Q: Midway along a helix of the target, an arginine sits between an acidic stretch and a run of further arginines. The target is listed as preprotein translocase subunit TatC from Pseudomonadota, possibly one domain of it, and the binder is a nanobody.

Target: MTGHDHHQRSERIAEEDLVEMVGRFYARVRRDALLGPVFDHGVHDWNRHLHRLVAFWSSVINGTGRYRGDPMAIHAAQAITPQMFDRWLGLWRETTMAVLDPPSAALMQERAERMADAIRRHIS

Starting binder: EVQLVESGGGLVQPGRSLTLSCAASGFSHIEGRMGWYRQAPGKQRELVAAIRHGKTEYADSVKGRFTISRDNAKNSIYLQMNSLRPEDTALYYCAAELYYLDKTYWGQGTQVTVSS

How do they meet?

A: That arginine, target R24, pairs with binder E97 in CDR3, numbering each chain sequentially rather than by an antibody scheme. CDR2 faces the target's acidic E16, D17 and E20, while CDR1 touches its V19 and H51. Every structure and binding outcome here comes from computation, not experiment.

Q: Call the best design so far the parent. Would you expect the binder mutation H53R to destabilise the complex?

A: Yes, it is likely to be greatly destabilised. In CDR2, H53 rests against target E16 and hydrogen-bonds to it. Arginine looks suited to such acidic surroundings, but this candidate has no reliable modelled placement, so contacts cannot explain the loss. The parent stays.

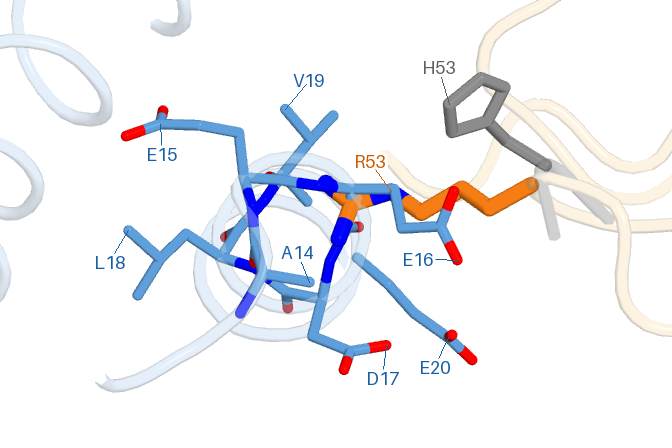
H53R is overlaid on the parent's pose, with the old side chain gray, the new one orange and target residues, including E16, D17 and E20, blue. Only one of the repeated predictions is pictured each time, with dashes for its possible hydrogen bonds; some don't hold up in repeat predictions, and the text doesn't count them.

Q: Does the Y99P candidate retain less affinity than the parent?

A: Yes, it is predicted to retain far less. Binder Y99 in CDR3 lies across target V19, E20, G23 and R24. Proline removes that broad aromatic surface and constrains the backbone, either of which may explain why no convincing pose emerges.

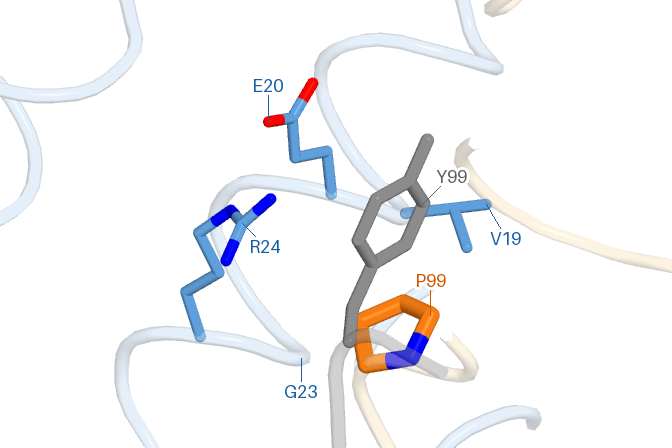
Y99P is laid onto the parent's pose beside target V19, E20, G23 and R24.

Q: Is D102E likely to harm binding?

A: No, it is likely beneficial, and this candidate becomes the parent. In CDR3, D102 forms a salt bridge with target R31. Glutamate keeps it, adds bridges to R24 and R28, and packs against R24, A27 and R28. Its extra methylene probably supplies the reach. Binder K55 also gains a bridge to target D17.

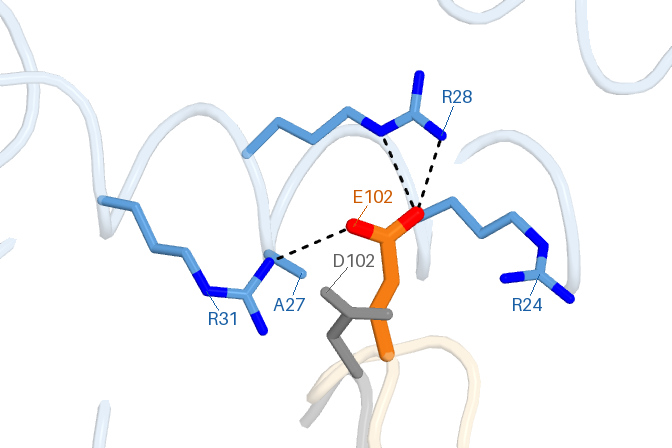
D102E is shown with target R24, A27, R28 and R31.

Q: Compared with this parent, does H53R improve binding?

A: No, predicted binding declines sharply. Here H53 simply leans on target E16, and the arginine candidate again cannot be placed with confidence. Histidine stays.

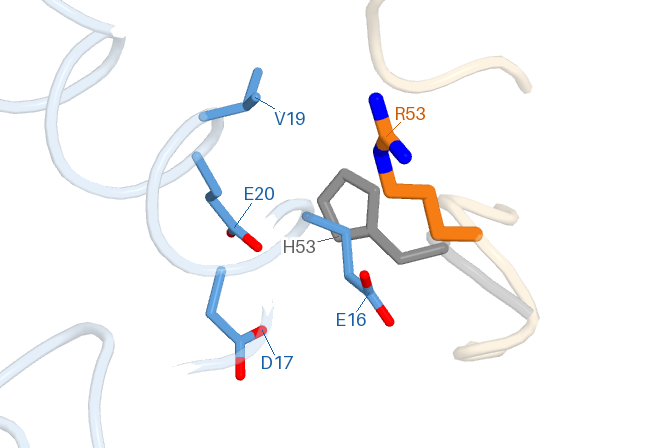
H53R appears beside target E16, D17, V19 and E20.

Q: How does Y100W alter the interaction?

A: It leaves the predicted interaction about the same. In this parent, Y100 of CDR3 touches target W46. Tryptophan keeps that contact and also reaches G23 and L50, without evident benefit. Either aromatic ring seems adequate, and tyrosine is kept.

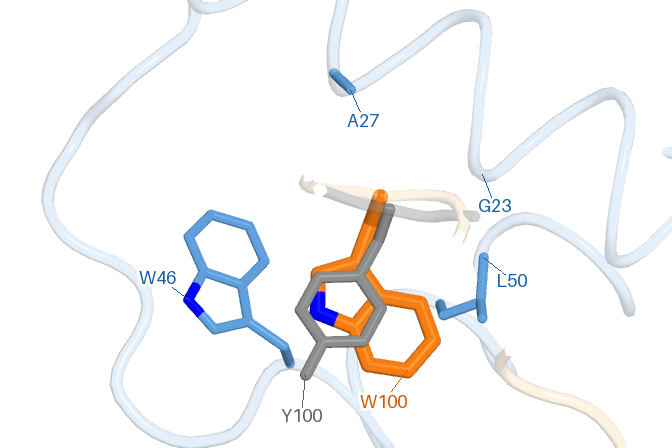
Y100W is drawn with target G23, A27, W46 and L50.

Q: Would you expect R33H to destabilise the complex?

A: No, the complex is likely stabilised. R33 in CDR1 holds a positive charge near target R24, whereas the shorter, mostly neutral histidine only grazes it, which plausibly relieves repulsion. Binder H53 gains a hydrogen bond to target E20, while binder K55 loses its bridge to D17. The parent now carries R33H and D102E.

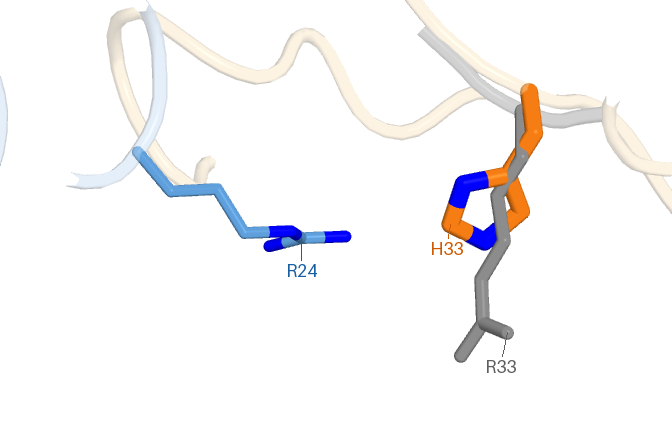
R33H is shown next to target R24.

Q: Does the E102W candidate retain less affinity than that parent?

A: Yes, far less, by prediction. Tryptophan cannot replace glutamate's salt bridges to target R24, R28 and R31, and its bulk may fit poorly among them. No dependable pose is found.

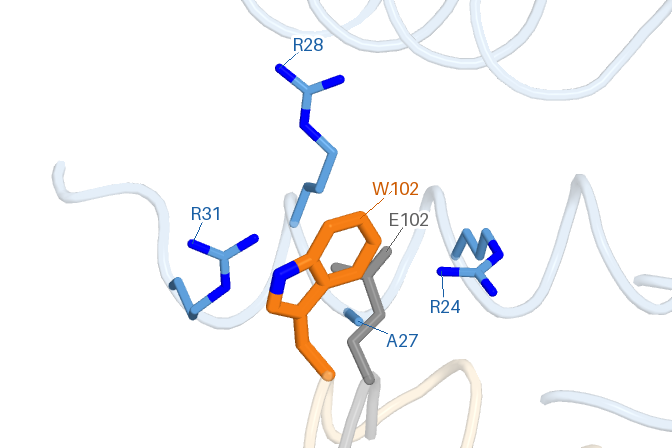
E102W appears with target R24, A27, R28 and R31.

Q: Is E102D likely to be harmful?

A: Yes, likely very harmful. Aspartate keeps the charge, so its shorter reach toward the target arginines is the probable cause. The starting binder has a modelled pose with aspartate here, but this candidate, carrying H33, has no trustworthy one. E102 remains.

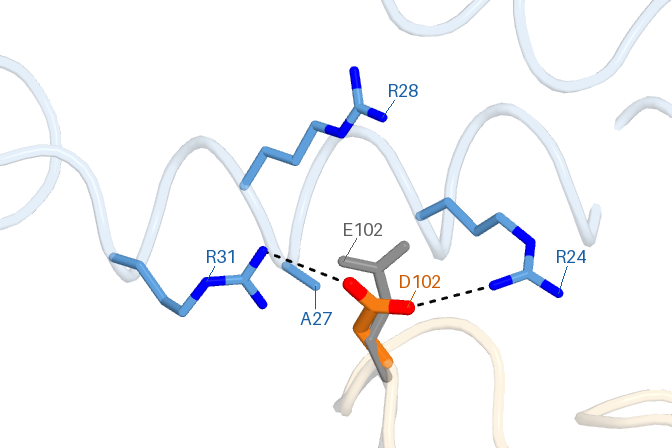
E102D is drawn beside target R24, A27, R28 and R31.

Q: Does E97D improve binding over the parent?

A: No, computed binding falls steeply. Either acid at this CDR3 position bridges to target R24, but binder I30 loses its packing against target E16. The shorter side chain might shift the binder to preserve the bridge, though the contacts hardly account for so large a drop.

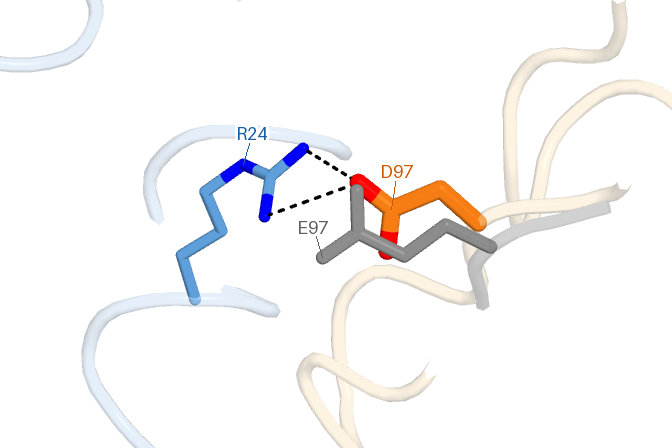
E97D is shown with target R24.

Q: What does E102S do to the interaction?

A: The modelled interaction is greatly diminished. Serine hydrogen-bonds to target R31 but gives up glutamate's salt bridges and packing, presumably being too short and lacking the charge. Binder L101 also loses its backbone hydrogen bond to R31, and binder I30 its contact with target E16.

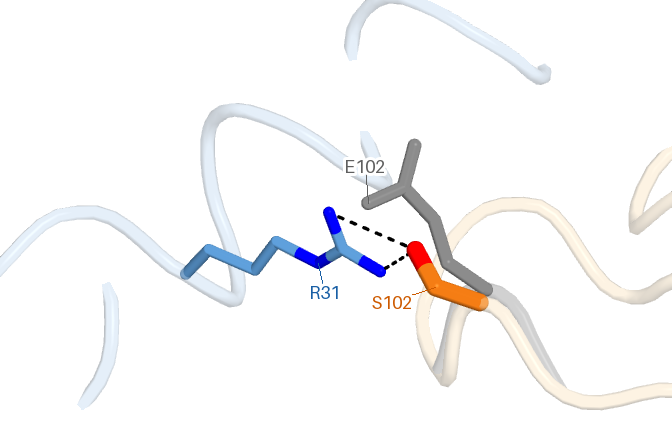
E102S appears near target R31, with the parent laid onto the candidate's pose.

Q: Would you expect L101V to destabilise the complex?

A: Yes, it is likely destabilised. The backbone hydrogen bond between this CDR3 residue and target R31 disappears, and valine only brushes A27 and R31. Branching close to the backbone may alter the loop's shape. Binder I30 again loses target E16, and leucine is kept.

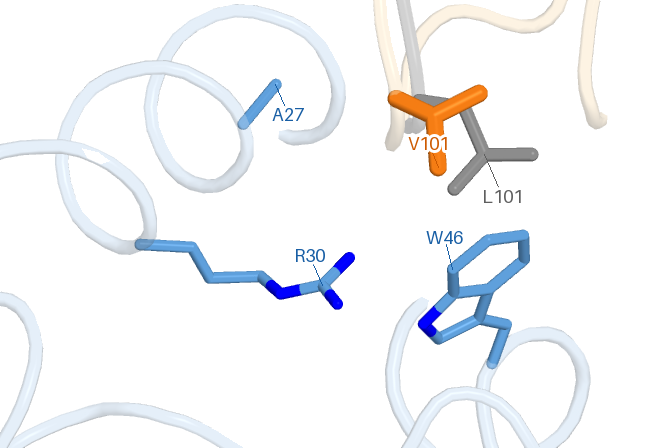
L101V is drawn with target A27, R30 and W46.

Q: Does the E102V candidate hold less affinity than the parent?

A: Yes, its expected affinity is far lower, and its placement is uncertain. Valine is short and nonpolar, so it probably leaves target R24, R28 and R31 without the partner that glutamate provides.

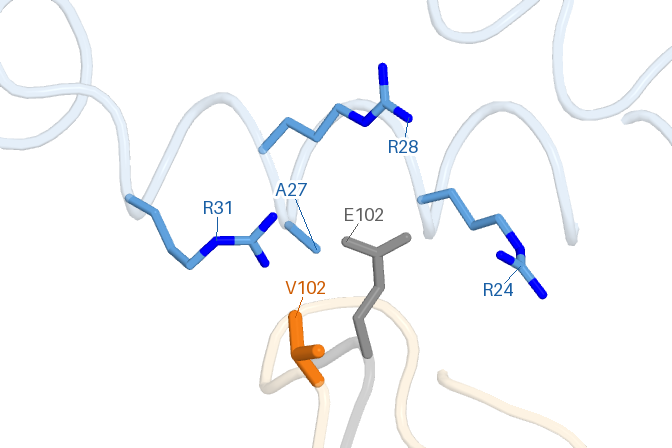
E102V is shown beside target R24, A27, R28 and R31.

Q: Is Y99E likely to harm binding?

A: Yes, likely severely, and no credible pose results. Glutamate removes the ring covering target V19, E20, G23 and R24, and may be repelled by E20. Since proline also fares badly, lost aromatic packing is the simplest shared explanation.

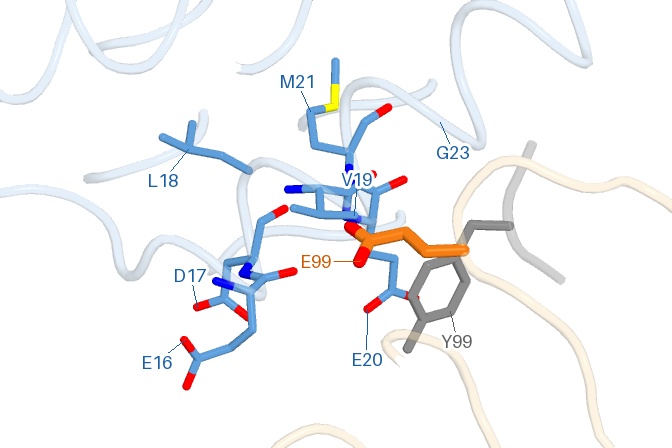
Y99E is overlaid on the parent's pose near target E16, V19, E20 and G23.

Q: Against the current parent, does H53R improve binding?

A: Yes, predicted binding improves, making this the new parent. H53 touches target E16 and hydrogen-bonds to its backbone and to E20. Arginine lies along E16, D17 and E20, forms salt bridges with D17 and E20, and hydrogen-bonds to the backbone of target V99. Only R33H separates this candidate from the previous H53R candidate, so the benefit appears to depend on position 33. Perhaps easing repulsion there lets the binder settle where R53 can reach the acids.

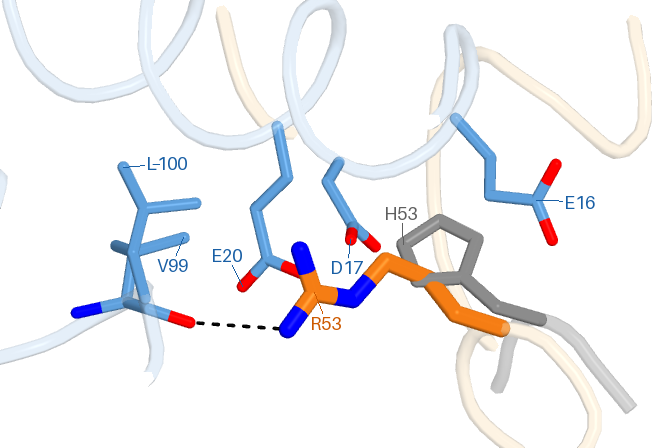
H53R appears with target E16, D17, E20, V99 and L100.

Q: How does G54Y alter the interaction?

A: The predicted interaction is much weaker. Neither residue at this CDR2 position makes lasting contact with the target, but neighbouring R53 loses its packing against target E20 and its hydrogen bond to V99. Glycine may permit a loop shape that positions the arginine, and it stays.

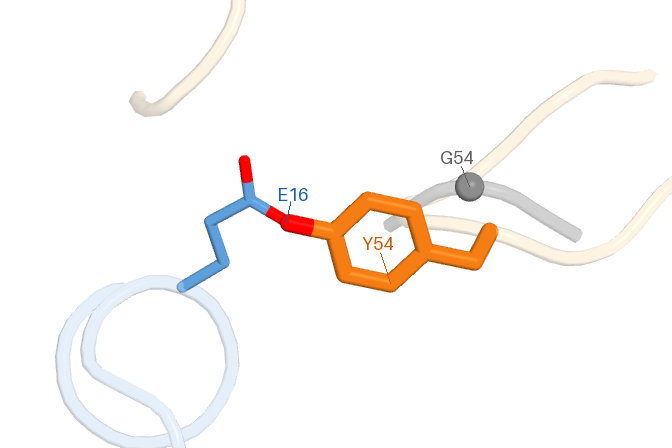
G54Y is drawn with target E16.

Q: Would you expect R53Y to destabilise the complex?

A: Yes, it is likely to be strongly destabilised. Tyrosine rests only against target E16, losing the bridges to D17 and E20 and the bond to V99. Binder R52 is no longer close to the like-charged target R24, but that apparently does not compensate. R53 is kept.

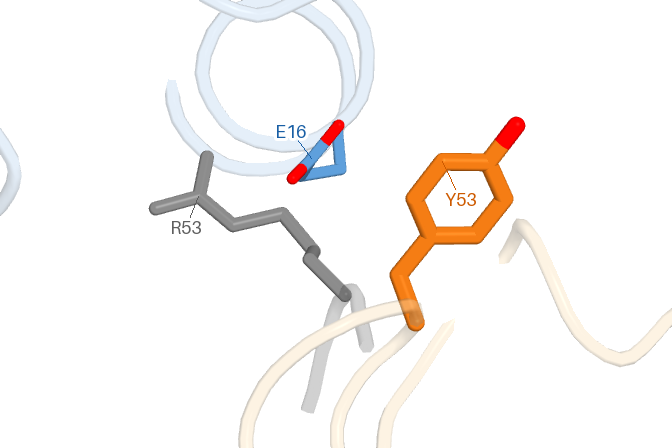
R53Y is shown by target E16, with the parent laid onto the candidate's pose.

Q: Which candidate is best overall?

A: The one carrying R33H, H53R and D102E. It is predicted to bind far better than the starting design, with moderate confidence in the modelled interface.

Its sequence is: EVQLVESGGGLVQPGRSLTLSCAASGFSHIEGHMGWYRQAPGKQRELVAAIRRGKTEYADSVKGRFTISRDNAKNSIYLQMNSLRPEDTALYYCAAELYYLEKTYWGQGTQVTVSS

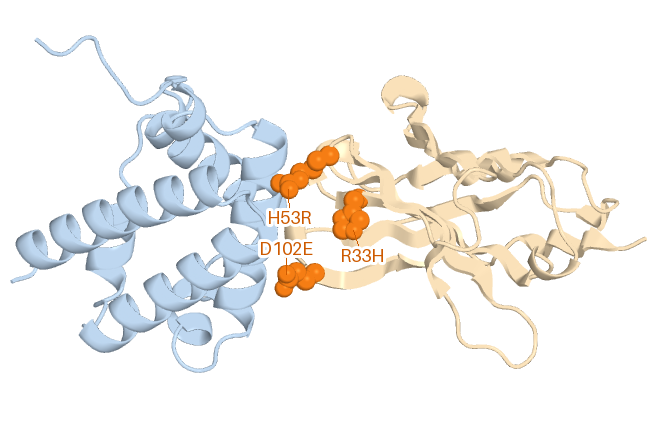
The whole complex shows the target in pale blue and the binder in pale orange, with the side chains from R33H, H53R and D102E as orange spheres.

Q: What does this target want from a binder?

A: The predictions favor matching the charges along its helix with side chains long enough to reach them. The basic stretch suits glutamate at binder position 102, spanning target R24, R28 and R31, and at 97, pairing with R24. The acidic stretch suits binder R52 against E20 and R53 against D17 and E20, though R53 helps only once histidine replaces arginine at 33.

Between those stretches, the models favor binder Y99 lying across the helix, with tyrosine or tryptophan at 100. In CDR1, I30 packs against target E16 and V19, and E31 hydrogen-bonds to target N47 and H51, although no mutation tests these positions or R52.

The predictions argue against shortening the CDR3 glutamates, removing the charge at 102 or the ring at 99, and placing arginine at 33 beside target R24. They also favor keeping binder G54 and L101, which seem to hold the loops in shape for their neighbours' contacts.